Q: What chemical problem does this site on the glyoxalase from Spirosomataceae pose?

A: A binder must cover helices crowded with arginine and lysine, whose charges are costly to take out of water, and reach nonpolar side chains at both ends of the chain. All structures and outcomes here are computed, not measured.

Q: The target sequence is MNLVISSAEQFQNDTLRPILKAQNELLVALFRHYLQKRKIAFERFSPEDQLAHIEQIIRKDLQFRSLLLGTIVGHLSPAQYLIFLQDEEELNRRTINMLIRRLQSQLVAVGN

The starting minibinder, 94 residues long, is QRLSRRERERLIRRLRRRFRTALREVMEEEEEEEGEEEEEELISEVSELFGDFLDEVDDNPGVSLREIVRNFLRRQAGSAPGRTLRRVLRRIFQ

This is the structural model for those sequences.
Amino acid sequence: MNLVISSAEQFQNDTLRPILKAQNELLVALFRHYLQKRKIAFERFSPEDQLAHIEQIIRKDLQFRSLLLGTIVGHLSPAQYLIFLQDEEELNRRTINMLIRRLQSQLVAVGN
Amino acid sequence: QRLSRRERERLIRRLRRRFRTALREVMEEEEEEEGEEEEEELISEVSELFGDFLDEVDDNPGVSLREIVRNFLRRQAGSAPGRTLRRVLRRIFQ
């Protein structure tokens, strides 16, 4: 079996992941502010509920999701944006999944 | 088992090199049912998770590799890609 990395996966790894990594502190701050503004007692949830809540917020609150996507897409050069548009639906999906998993990793202490 | 920056970079490169072979082997072990499209989706999803796992290794120099693996896989325990990644990582680390 020959495993071939798709162009979308290559773009995700070469371009999108470095941007998400560089934006880490901002992403955490945006999410903590979201929780504070809505008076969500996130720290009182179980770890499992914290994971679920992060995913639910990002998948369901389309305005907030667009804000988060904008912090990533806004760092693409015009040429990179044209590449992003060639597979926009797939790259949006991949970006949303990375945002969810990164915030879960940063905000939830599951191993203790 | 805290790793220096260079040790961490070497570890990440080693994990990347071994990932493709390990994934292929794991997928071949599960190759009893047809569904080439479903297999391709699973491979893609596991590869995405592996990328997220490598980011976590790179981002957490003060955390042991064993703890990173445990925490990451625990967050992914309820999904088929998460279960497959566990098998792949177990093969890499044997």

With S47N in the binder's second helix, is binding tightened or loosened?

A: Seemingly neither, in the prediction. Serine only grazes the target's E9, while the longer asparagine rests against it, to no evident benefit. The start remains the running best.

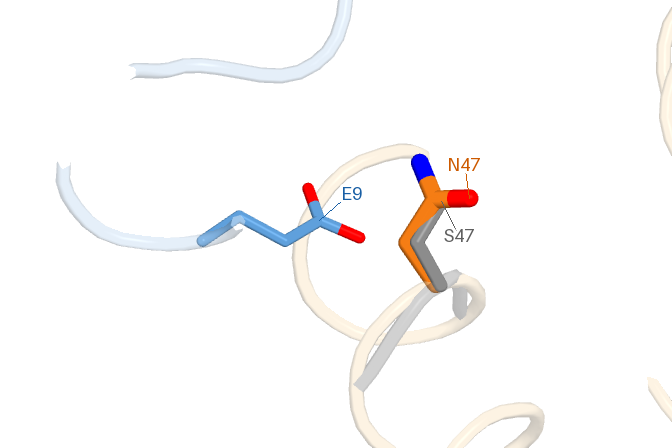
S47N beside the target's E9, with the old side chain gray, the new one orange and target residues blue. Throughout, dashed lines are the polar contacts of just the one model drawn; a bond that most other predictions lack is treated as absent in the text.

Q: How does L49F/D52N/D55E, in the same helix, stack up against the running best?

A: Far behind on predicted binding. Phenylalanine loses leucine's contact with the target's R101. N52 trades salt bridges to the target's R17 and R101 for a hydrogen bond to R17, and E55 leaves the target's R17 and K21 for R102. Lost charge pairing is a plausible cause, though no replacement is isolated.

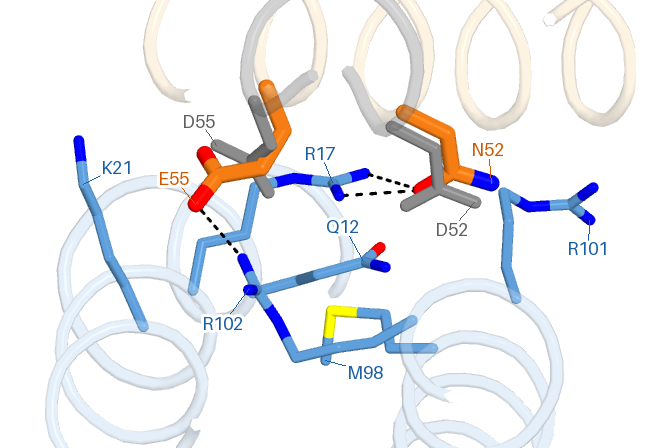
D52N and D55E with the target's R17, K21, R101 and R102.

Q: Would E56N, also in the second helix, hurt the binder's grip?

A: Yes, it is predicted to weaken binding greatly. Glutamate hydrogen-bonds to the target's S105, which the shorter, neutral asparagine hardly reaches. The binder's E48 also loses its salt bridge to the target's R94, so the damage may spread along the helix.

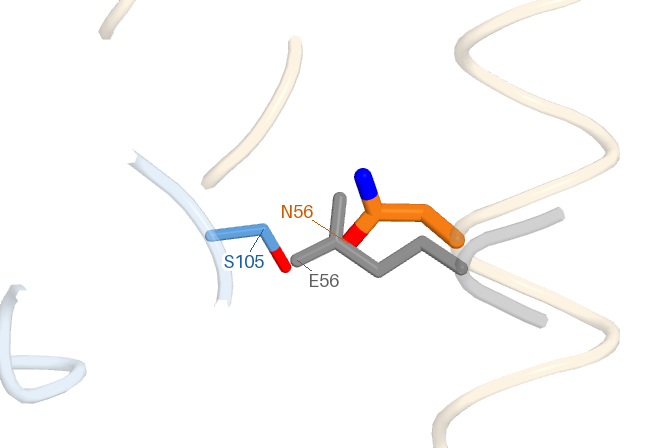
E56N beside the target's S105.

Q: Does N71G, in the third helix, tighten or loosen binding?

A: Neither, by the look of the models. Asparagine lies against the target's V110 and glycine scarcely meets it, suggesting that this contact contributes little.

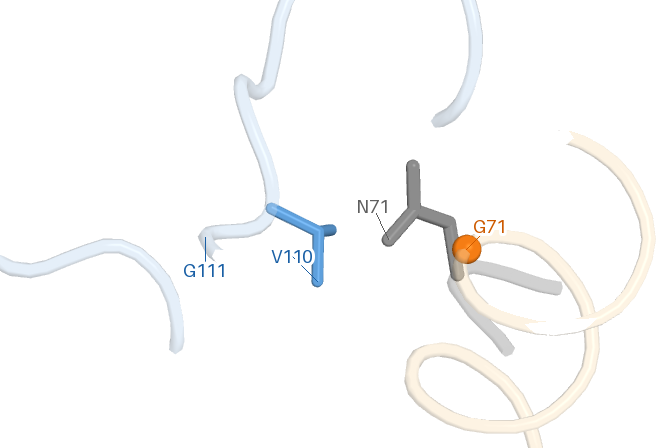
N71G near the target's V110 and G111.

Q: How does D55A/E56A/R75K compare with the running best?

A: It is predicted to fall far behind. The alanines remove carboxylates that engage the target's R17, K21 and S105. In the third helix, lysine replaces an arginine lying against the target's L51, S105 and V110. This candidate cannot be placed reliably on the target, so its new contacts are unknown.

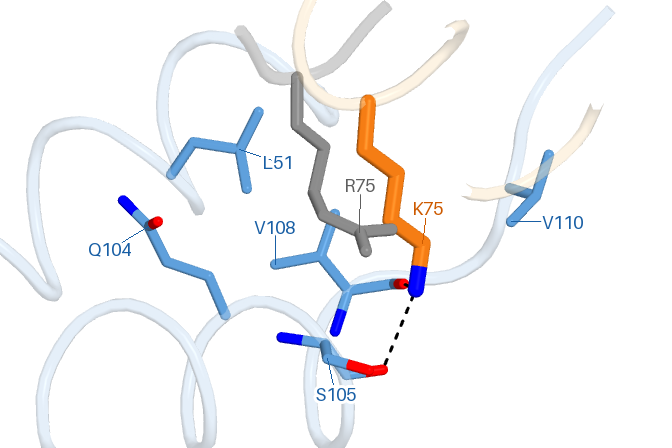
R75K with the target's L51, S105 and V110.

Q: Would E48K, in the second helix, hurt the grip?

A: Yes, severely, according to the prediction. Glutamate forms salt bridges with the target's R93 and R94. No trustworthy bound arrangement emerges with lysine, probably because it brings positive charge up to those arginines.

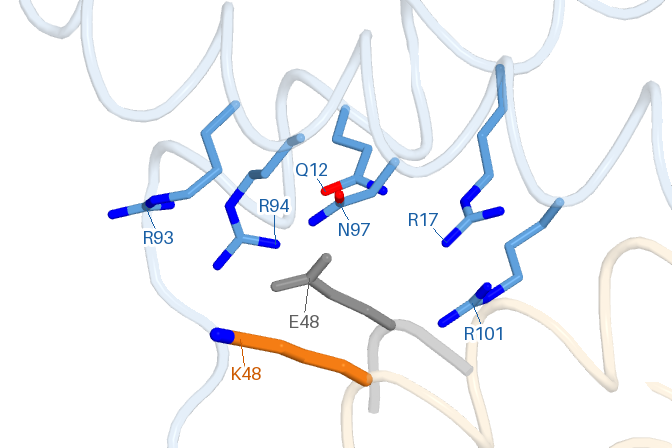
E48K near the target's R17, R93 and R94.

Q: With D59E, further along that helix, is binding tightened or loosened?

A: Tightened, by the look of the prediction. Glutamate keeps the salt bridge to the target's R102 and also settles against the target's K21. Its extra methylene apparently adds reach without sacrificing charge. This becomes the running best.

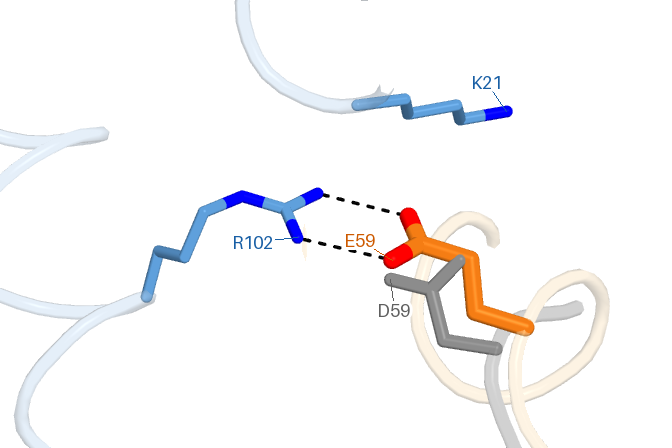
D59E with the target's K21 and R102.

Q: Where does I43W/S44T/E48Q, all in the second helix, stand against it?

A: Behind, on computed binding. Tryptophan covers the target's M1 and L3 as isoleucine does, but threonine loses serine's hydrogen bond to the target's R94. Q48 hydrogen-bonds to the target's Q12 and N97 while giving up the salt bridges to R93 and R94. Neutral bonds may be poor compensation, although the three effects cannot be separated.

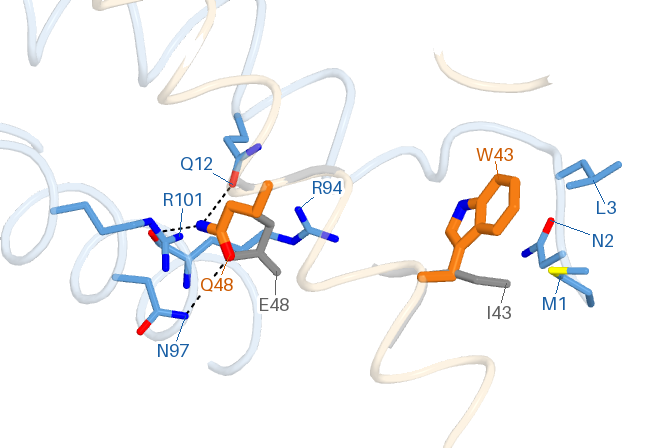
E48Q and I43W with the target's M1, L3, Q12, R94 and N97.

Q: Would E34L/E48D/G51M hurt the binder's hold?

A: No, it is predicted to improve it. Position 34, in a loop, makes no lasting target contact either way. D48 keeps the salt bridge to the target's R94 and hydrogen-bonds to Q12, though it leaves R93 and approaches the like-charged E9. Glycine 51 offers only a backbone hydrogen bond to the target's R17, whereas methionine lies across N13 and R17. It may fill empty space and steady the second helix, but the credit belongs to the set.

Elsewhere, the binder's D55 gains a salt bridge to the target's R102, while the binder's L49, E56 and E59 release the target's R101, S105 and K21, respectively. This candidate, which retains D59E, is now the running best.

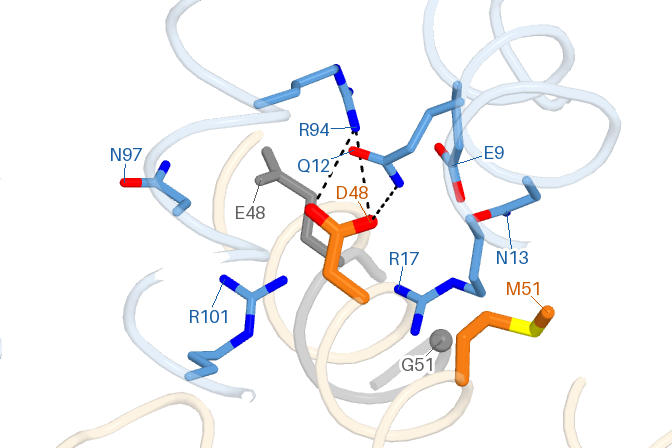
E48D and G51M with the target's E9, Q12, N13, R17 and R94.

Q: Is binding tighter or looser with R20W/I43L/N71V?

A: Much looser, in the models. In the first helix, tryptophan contacts the target's L3 and I5 but loses arginine's hydrogen bond to the L3 backbone. L43 and V71 keep their predecessors' partners, while the binder's R75 comes away from the target's V110. The missing backbone bond is one suspect among several.

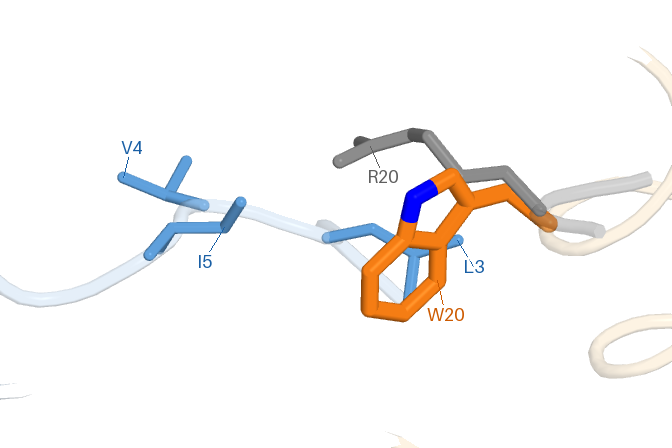
R20W beside the target's L3, V4 and I5.

Q: How does R20V/D48A/R75H stack up against the running best?

A: Far behind, as predicted here. V20 touches the target's L3 without bonding to its backbone. A48 loses the target's Q12 and R94, making only a backbone hydrogen bond to R17. H75 keeps the target's V110 but exchanges S105 for L51. Losing polar anchors at both 20 and 48 could explain the drop.

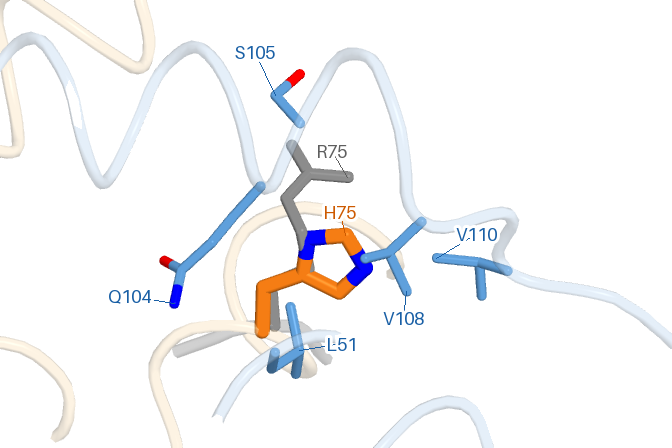
R75H with the target's L51, S105 and V110.

Q: Would S47N hurt the grip on this newer background?

A: No, predicted binding holds steady. Asparagine now hydrogen-bonds to the target's E9, which serine only brushes. That bond may merely replace bonds to water. Serine stays.

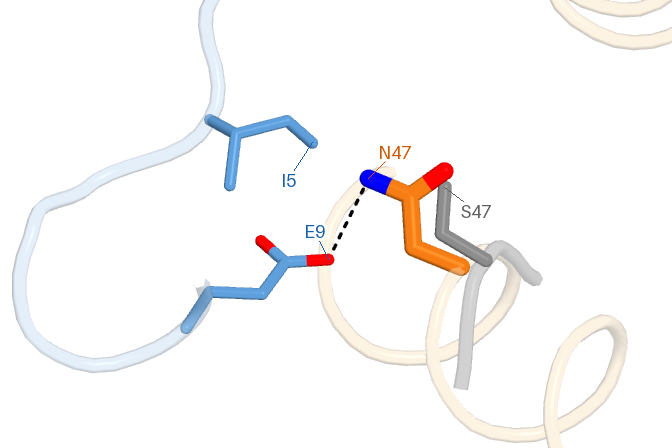
S47N near the target's I5 and E9.

Q: Does V63K, in a binder loop, tighten or loosen binding?

A: Seemingly neither, in the calculation. Both side chains lack a stable target contact, so the added charge is probably too remote to matter.

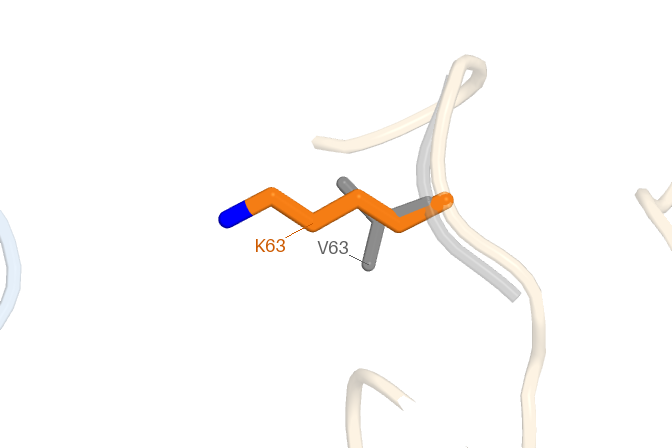
V63K, with no target residue close enough to draw.

Q: How does N71G fare against the present running best?

A: Roughly level on expected binding. Most of the contact with the target's V110 again disappears, so asparagine seems dispensable, though there is no gain in removing it.

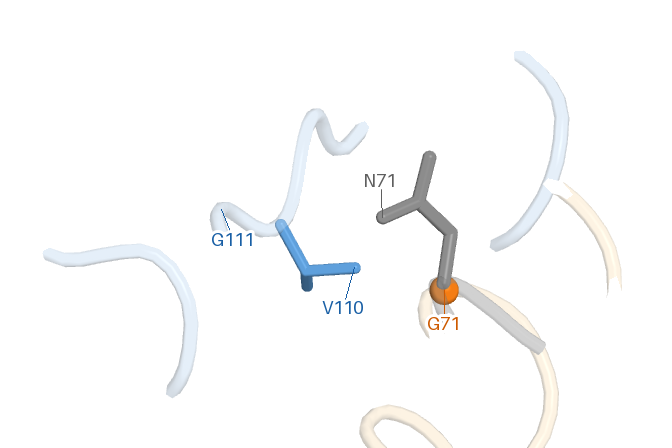
N71G beside the target's V110 and G111.

Q: Would I68V, in the third helix, weaken the hold?

A: No, modelled binding should hold steady. Neither residue engages the target, and the binder appears to tolerate losing a methyl group here.

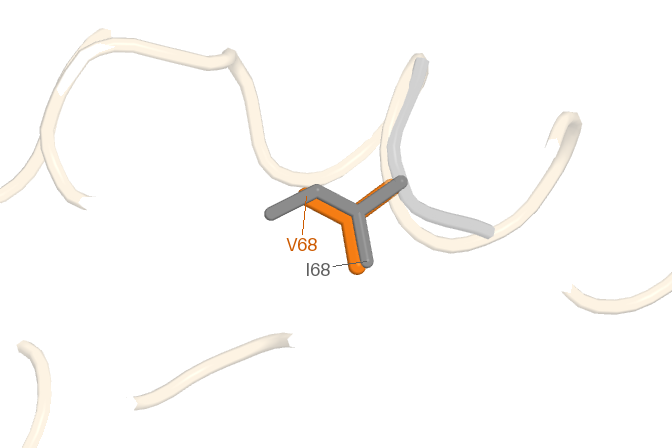
I68V, with no target residue near enough to show.

Q: With E40A/E41K/L73V, is binding tightened or loosened?

A: Neither, the models suggest. Positions 40 and 41 in the second helix and 73 in the third have no persistent target partner before or after. The binder's D48 gains a backbone hydrogen bond to the target's R17, and its R75 reaches the target's Q104, without apparent benefit. The set is not kept.

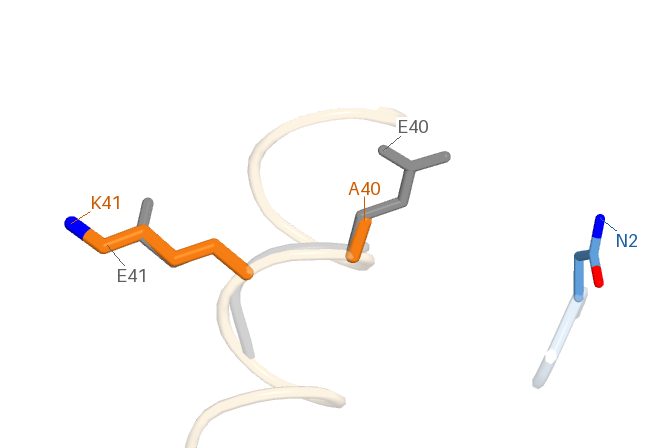
E40A and E41K near the target's N2.

Q: How does E41K alone compare with the running best?

A: About level in predicted binding. Neither side chain holds on to the target, which probably explains why this charge reversal is tolerated when E48K is not.

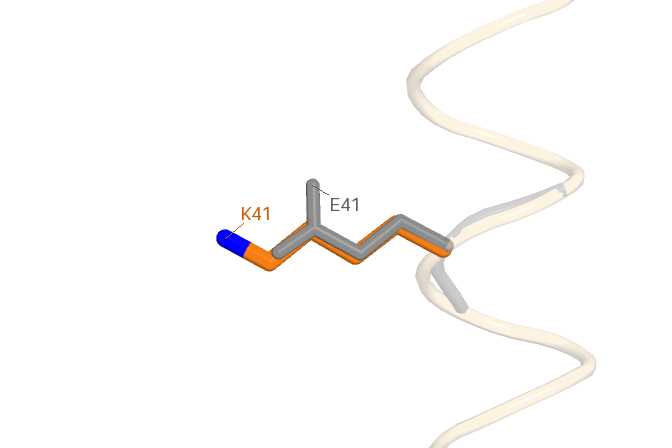
E41K, with no target residue within drawing distance.

Q: Which design comes out best overall?

A: The one carrying E34L/E48D/G51M/D59E. It is predicted to bind far better than the start, with a confidently modelled interface.

Its sequence is QRLSRRERERLIRRLRRRFRTALREVMEEEEEELGEEEEEELISEVSDLFMDFLDEVDENPGVSLREIVRNFLRRQAGSAPGRTLRRVLRRIFQ

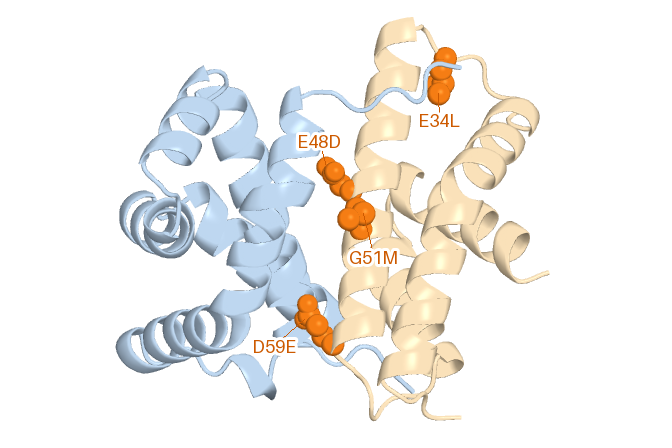
The whole final complex, with the target pale blue, the binder pale orange and side chains that differ from the start as orange spheres.

Q: What does this target want from a binder?

A: The predictions favor an acidic second helix. The binder's D48 pairs with the target's R94, D52 with R17 and R101, D55 with R17, K21 and R102, D58 with K21, and E59 with R102. Length appears to matter too, with glutamate preferred to aspartate at 59. The binder's E56 is worth keeping although its hydrogen bond comes and goes, perhaps because its charge suits the basic surface. Methionine at 51, against the target's N13 and R17, and aspartate at 48 are supported only as part of a set.

At the edges, the favored design has the binder's R20 bonding to the target's L3 backbone, its R24, M27 and I43 covering the target's M1, its S44 bonding to the target's R94, and its R75 lying along the target's S105 and V110. Replacements at 20, 43, 44 and 75 appear only in combinations with weaker predicted binding, so their individual importance is uncertain.

The predictions argue against reversing the charge at 48 or neutralizing the acids that face the site. The replacements examined at 41, 47, 63, 68 and 71 make little difference, even when they add a contact.